# Point mutations in a minibinder against a nucleoside phosphorylase domain-containing protein

The target was a nucleoside phosphorylase domain-containing protein from Verrucomicrobiota.

Target sequence: MNFIVALSCEAKPIINELRLTKQFSPTPFEVFRNDFHQLVVTGIGKVAAAAATGFLLGSSTRKQEVQTYLNVGIAGHGTLQTNTAFIADCISDDQDKAIFYPPQIIDSDFELSRLCTCSHPNQKYEKGLGFDMEAHAFYSIASRSCTRELIQVVKVVSDNEGQSFEYIRPTTVTEYICNHLPSILAFAQELDALAKEISPDLETLGLQERARKLHPFSQSQIFQLDRLINHFRSFDLEEKHLIELIEKSNSPKEAIYNLNTFIDQSRILS

Starting binder sequence: SEALRILDRQSNRLFVRREGRKGQLDKLRSLLRDVIAAEKDPLTRAAMEAARRKFEEALAAGEPFNARMAARIIVQIRRIM

Modelled complex:
């Protein structure tokens, strides 16, 4: 799991429970790791969250492994009481028109809520709406390299109309995260288990890599080739003839045409 | 594409906490039918139908329906697209 956390006081319970160790490399962000998990402390706001998320994406040495991303922190809310944990099922932004809808396929006891990421601390609460400063920027960057099913946002309500965020102490924030830590880590474990199950099989990845090397394919043609190989795998066709067919082709365009025709004919006969 | 929009919007609400496993499975089946019906490319649609058929065969063979099984078919459909 890659944890994306704005504040050190939000991160502390996770670091302690998972026994994450600080990385002493000269990096622009504080990073904590063990064999299975990473955590970055981003700082507050969209720019910091996007930059820190992009840093973790770019620094991964395990490019063949499917990654999981979880933003954990506090949020204001117009309806939910303080110390209520929720998952964001709709992420909007106060300035960006893009809206994200994280797929909710993990069973959990969390409430679900809409969440708006704001450029400034929010003082105007709305019914049924949560408010943070990072989630939308985090989700936008993580979704560039990770499938949306493995990118989630968990928030604990820290403020509402009756309890202003101005009076929130770092110790209170840490307590809110601690209260929900077993549920947060169980949710993270379910996402990690899901990542293993939905990872592309090594035969499909190997076949795509071998096929790409047989001709000088363009980027658009590589996309078509990889997609056709996924179709091939869906039909359980024998791979013995696929590589030979591509090798016999005289060009990238002919290889794609021949592969398409072969898959279409072979699925009908099976 | 329209098929991709249906997949993203309907998978977001697939596992509402208060619905039982049967309700979740019924929603997933409806999602798969709607995505396949919206796919215009005949080969892509046939590959999705093959994946859906294997999913239904696994259920008929007694594999218990859960969130992991749902995620496998959703992600497989996305990769076929």
């Amino acid at each position: 799991m890659n944890f994306i956390v704005a504040l050190s006081c939000e991160a502390k319970p996770i670091i302690n429970e998972l026994r994450l160790t600080k990385q002493f490399s000269p990096t622009p962000f504080e990073v904590f790791r063990n064999d299975f998990h990473q955590l970055v402390v981003t700082g507050i706001g969209k720019v910091a969250a996007a930059a820190a998320t992009g840093f973790l994406l770019g620094s991964s040495t395990r490019k063949q492994e499917v990654q999981t991303y979880l933003n954990v922190g506090i949020a204001g809310h117009g309806t939910l009481q303080t110390n209520t944990a929720f998952i964001a099922d709709c992420i909007s932004d106060d300035q960006d028109k893009a809206i994200f809808y994280p797929p909710q396929i993990i069973d959990s006891d969390f409430e679900l809520s809409r969440l708006c990421t704001c450029s400034h601390p929010n003082q105007k609460y709305e019914k049924g709406l949560g408010f943070d400063m990072e989630a939308h920027a985090f989700y936008s960057i993580a979704s560039r390299s990770c499938t949306r099913e493995l990118i989630q946002v968990v928030k604990v309500v820290s403020d509402n109309e009756g309890q202003s965020f101005e009076y929130i102490r770092p110790t209170t924030v840490t307590e809110y995260i601690c209260n929900h830590l077993p549920s947060i880590l169980a949710f993270a474990q379910e996402l990690d288990a899901l990542a293993k199950e939905i990872s592309p099989d090594l035969e499909t990845l190997g076949l795509q890599e071998r096929a790409r090397k047989l001709h000088p394919f363009s980027q658009s043609q590589i996309f078509q080739l990889d997609r056709l190989i996924n179709h091939f795998r869906s039909f359980d066709l024998e791979e013995k003839h696929l590589i030979e067919l591509i090798e016999k082709s005289n060009s990238p365009k002919e290889a794609i045409y021949n592969l398409n025709t072969f898959i279409d004919q072979s699925r009908i006969l099976s | 594409s329209e098929a991709l929009r249906i997949l993203d919007r309907q998978s977001n609400r697939l596992f509402v906490r208060r619905e039982g496993r049967k309700g979740q499975l019924d929603k997933l089946r409806s999602l798969l039918r709607d995505v396949i019906a919206a796919e215009k490319d005949p080969l892509t649609r046939a590959a999705m139908e093959a994946a859906r058929r294997k999913f239904e065969e696994a259920l008929a063979a007694g594999e218990p329906f859960n969130a992991r099984m749902a995620a496998r078919i959703i992600v497989q459909i996305r990769r076929i697209m």

All structures and effects on binding were computed with a model rather than measured.

(1) R78L, in helix 4 of the binder, was predicted to diminish binding sharply relative to the starting design. R78 had formed a salt bridge with target E149, which an uncharged leucine cannot do. The variant could not be placed on the target with confidence, suggesting that this charge pair helped anchor the complex.

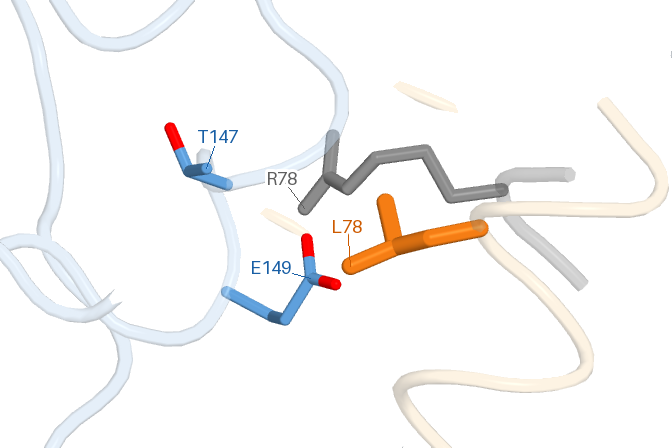
R78L near target T147 and E149, with the old side chain in gray, the new one in orange and target residues in blue. Only one of the repeated predictions is pictured each time, with dashes for its possible hydrogen bonds; the discussion ignores those that don't recur across predictions.

(2) L43E, in binder helix 3, ranked lower than the parent, still the starting design. L43 had packed against target F235, I263 and D264. The glutamate kept I263 and hydrogen-bonded to target H231, but lost F235 and brought a negative charge close to D264. Repulsion and poorer nonpolar packing probably outweighed the new bond.

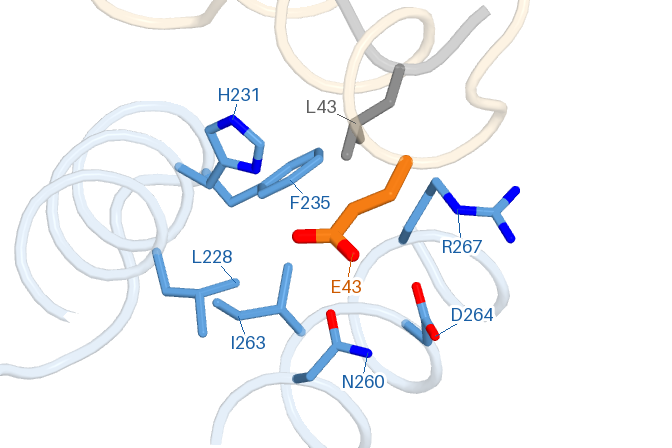
L43E with target H231, F235, I263 and D264.

(3) L43M was predicted to boost binding. Like leucine, methionine packed against target I263 and D264, and it reached H231 and R267 in place of F235. A longer, flexible side chain may fit this patch better while remaining uncharged. This variant became the parent.

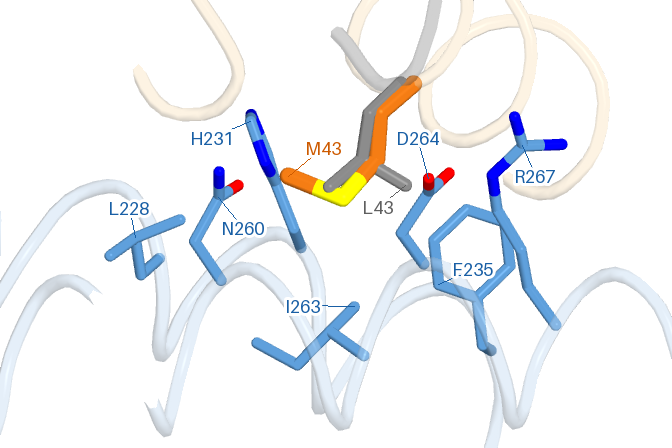
L43M with target H231, F235, I263, D264 and R267.

(4) I74W, in helix 4, was strongly disfavored by the calculation. I74 had only grazed target E149, whereas tryptophan packed against P103, I105 and E149. Elsewhere, binder A47 lost contact with target H231, and binder R72 with target E197. The bulky ring may have shifted the binder out of its fit, and it was not kept.

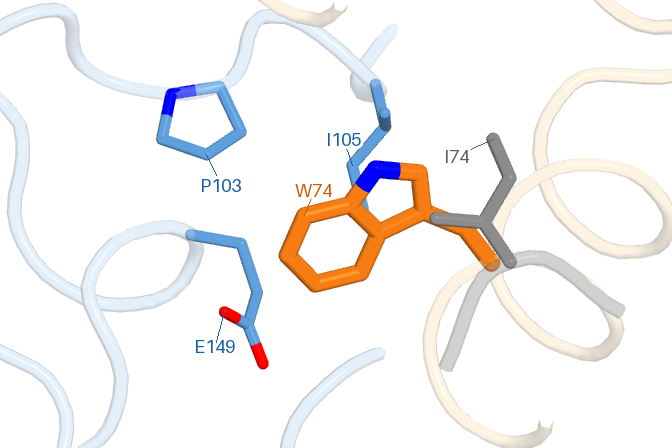
I74W with target P103, I105 and E149.

(5) M81L, at the binder's C-terminus, was expected to give a weaker binder and was dropped. Either residue hydrogen-bonded to target R227 through its backbone, so the local contacts did not explain the result. Among more distant changes, binder R68 lost its salt bridge with target E197.

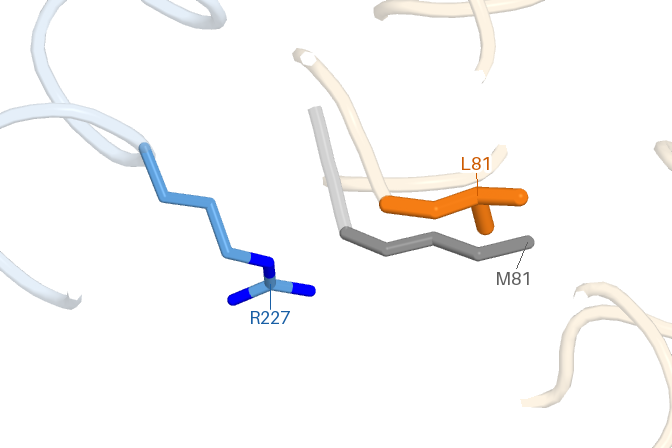
M81L with target R227.

(6) I80L, at the end of helix 4, ranked higher. Leucine retained the packing and backbone hydrogen bond that isoleucine had made with target H231, and added packing against N230. The backbone of binder A47 also gained a hydrogen bond to target S234. Moving the side-chain branch away from the backbone may have let the helix end sit more snugly. The new parent carried L43M and I80L.

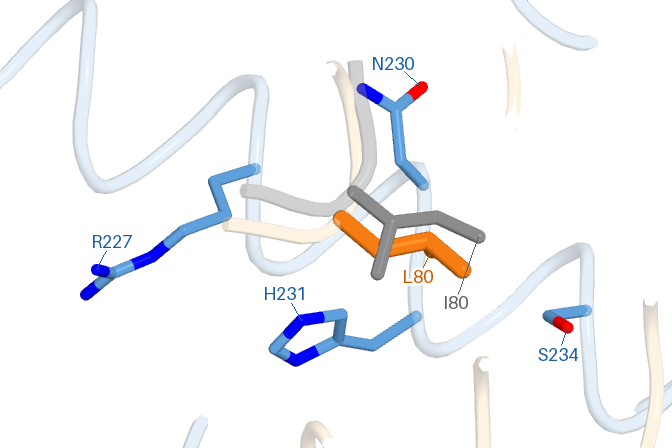
I80L with target R227, N230, H231 and S234.

(7) I74W, made on this new parent, was predicted to be very harmful. Tryptophan packed against target P103 and E149, replacing isoleucine's marginal contact with E149, while binder F15 lost P103 and binder D8 and N12 lost contacts with target R148. Large losses in both backgrounds suggested too little room for the ring, and I74 was retained.

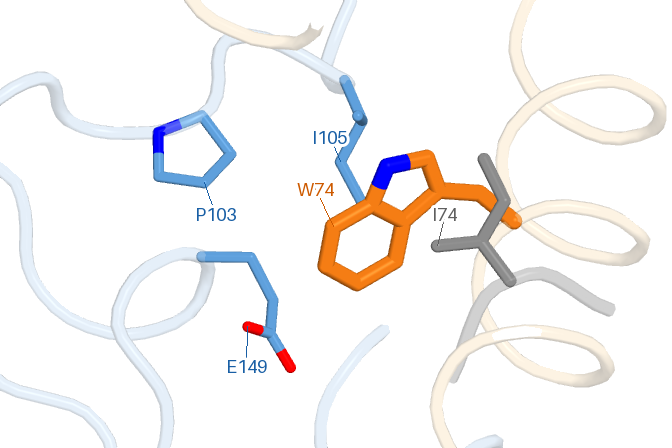
I74W with target P103, I105 and E149.

(8) M81L, in the same background, was disfavored by the calculation. The backbone hydrogen bond to target R227 persisted, while contacts rearranged around binder helix 1, including the loss of F15 packing on target P103. Methionine was thus preferred in both parents and stayed, for no evident local reason.

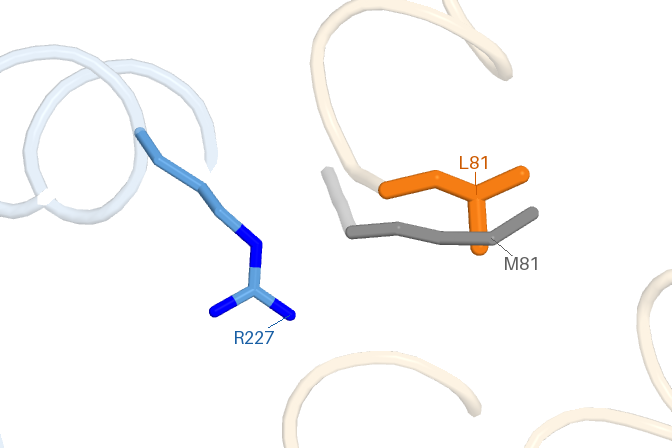
M81L with target R227.

(9) A46E, in helix 3, was predicted to diminish binding. Glutamate preserved alanine's packing against target F235 and R267 and added a salt bridge with R267. The cost of partly burying a charge beside F235 may have exceeded the benefit of that pairing. A46 was kept.

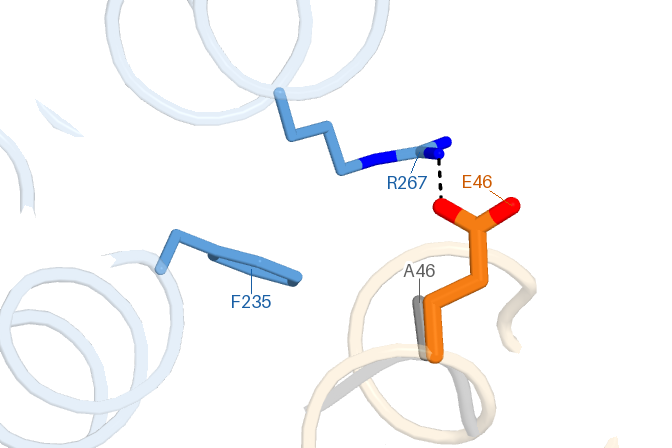
A46E with target F235 and R267.

(10) I77V, in helix 4, was predicted to be harmless, ranking about level with the parent. Neither residue made a steady contact with the target, which probably explains why a slightly smaller side chain mattered so little. The parent was left unchanged.

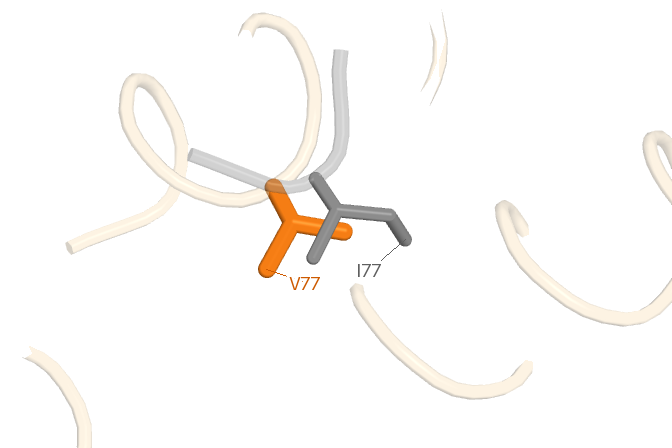
I77V, with no target residue near enough to be drawn.

(11) R68E, also in helix 4, ranked lower and was discarded. R68 had formed salt bridges with target E190 and E197 and packed against L194 and E197. Glutamate retained only the packing on E197. This acidic stretch of target helix appeared to call for a positive partner.

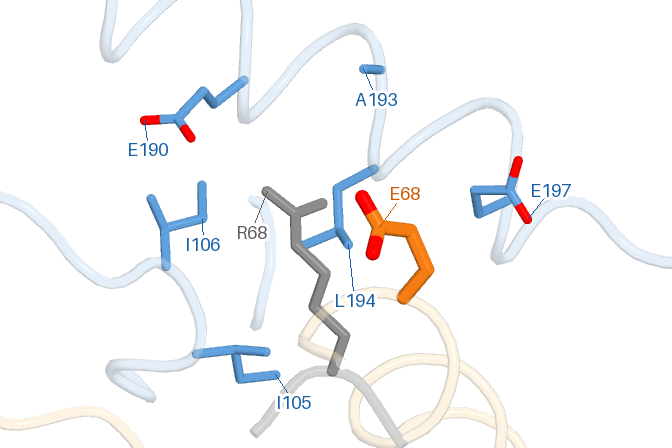
R68E with target E190, L194 and E197.

(12) A71F, one helical turn further along, was expected to give a much weaker binder. Alanine had rested against target I105, and phenylalanine additionally reached E149, L150, L194 and I198. However, binder V75 lost contact with target E149, and binder R79 with target S199. The ring probably crowded a place where helix 4 needed to lie close, so A71 remained.

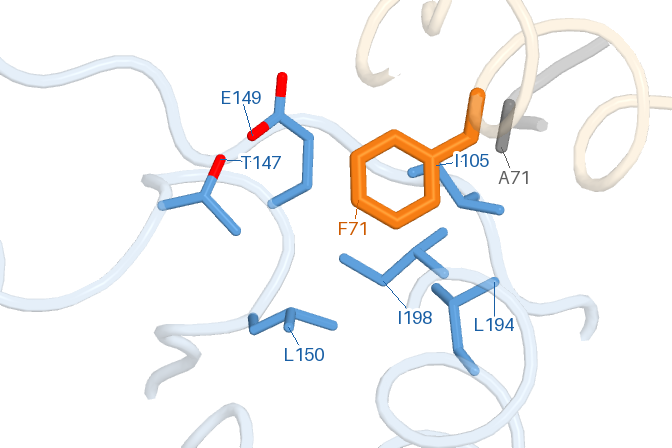
A71F with target I105, E149, L150, L194 and I198.

(13) F15Q, in helix 1, was predicted to be harmful. F15 had lain against the target loop at P103, Q104 and I105. Glutamine packed against Q104 and L112 and made a backbone-to-backbone hydrogen bond with Q104, but gave up P103 and I105. A polar amide was probably a poor cover for these nonpolar residues, and the mutation was not carried forward.

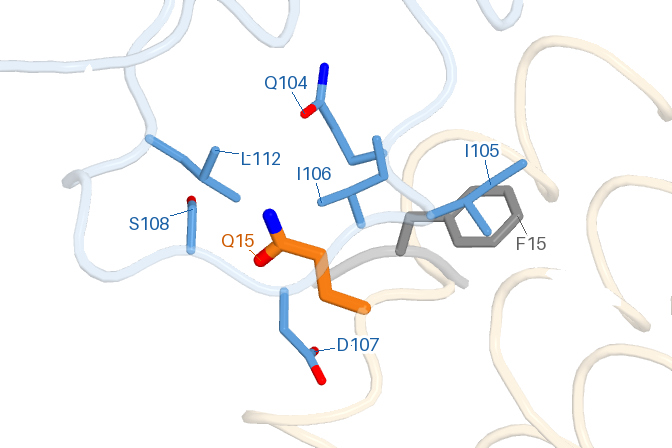
F15Q with target Q104, I105 and L112, the old binder being overlaid on the new pose.

(14) R72N, in helix 4, was favored by the calculation. R72 had only brushed target E197 and I198, whereas the shorter asparagine packed against I198. Elsewhere, binder R18 gained a salt bridge with target D89, and binder R21 hydrogen-bonded to the backbone of target Q104 and I105, although binder R17 lost contacts. The gain may have come from closer local packing, this distant rearrangement, or both. R72N joined L43M and I80L in the parent.

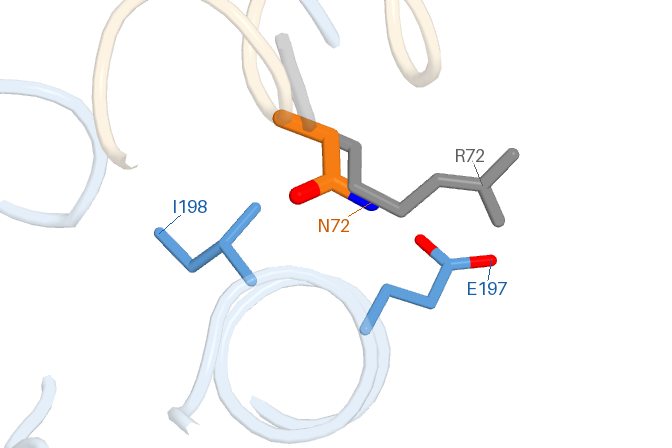
R72N with target E197 and I198.

(15) F15L ranked lower than this parent. Leucine kept phenylalanine's packing on target P103 and I105, but exchanged packing on Q104 for a backbone hydrogen bond. The newly gained contacts of binder R18 and R21 also disappeared. Together with F15Q, this suggested that the loop preferred a broad aromatic face to nonpolar character alone, and F15 stayed.

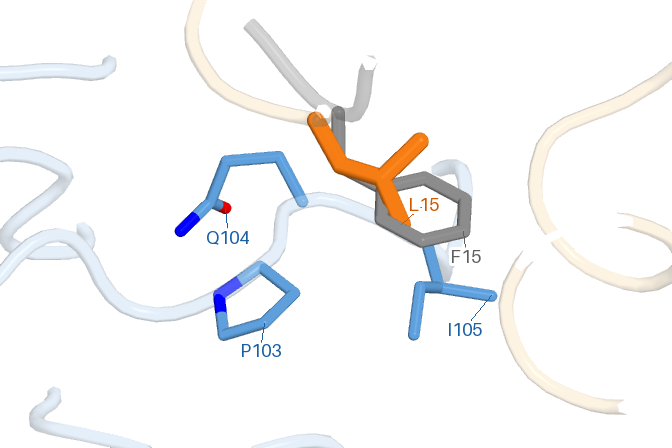
F15L with target P103, Q104 and I105.

(16) P42E, in helix 3, was predicted to leave binding essentially unchanged. Proline and glutamate each made only glancing contact with target R267, and no salt bridge formed, consistent with a position at the rim of the interface. The mutation was not adopted.

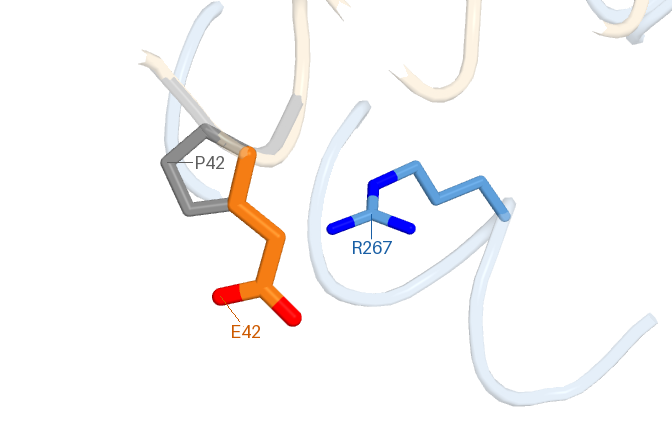
P42E with target R267.

The best design overall carried L43M, I80L and R72N, and was expected to be a much stronger binder than the starting design, with a confidently predicted interface.

Final binder sequence: SEALRILDRQSNRLFVRREGRKGQLDKLRSLLRDVIAAEKDPMTRAAMEAARRKFEEALAAGEPFNARMAANIIVQIRRLM

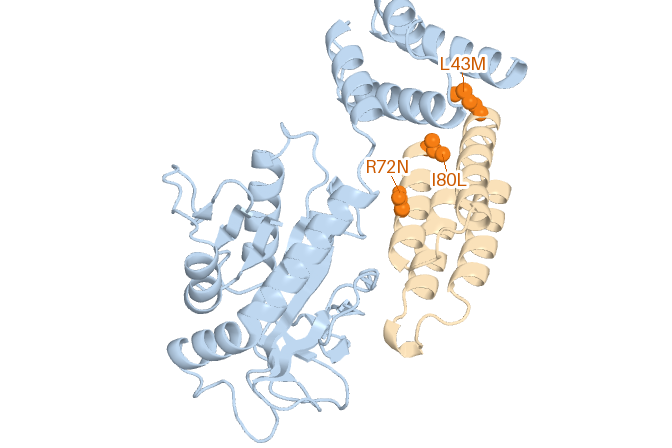
The final complex, with the target in pale blue, the binder in pale orange and side chains that differ from the start as orange spheres.

Against this target, the predictions favored positive binder side chains at position 78, facing target E149, and at position 68, facing target E190 and E197. They favored uncharged packing around target H231, with methionine at binder position 43 and leucine at 80, and an aromatic residue at 15 against the target's P103–I105 loop. Asparagine was preferred to arginine at binder position 72, beside target I198, and methionine to leucine at 81. Binder D8 and K54 formed salt bridges with target R148 and D236, but were not varied.

The calculations argued most strongly against removing R78 and against large aromatic rings at binder positions 71 and 74, where alanine and isoleucine ranked far higher. They also disfavored glutamate at 43, 46 and 68, even where it added a hydrogen bond or salt bridge. Positions 42 and 77 tolerated the substitutions tried, with no predicted gain.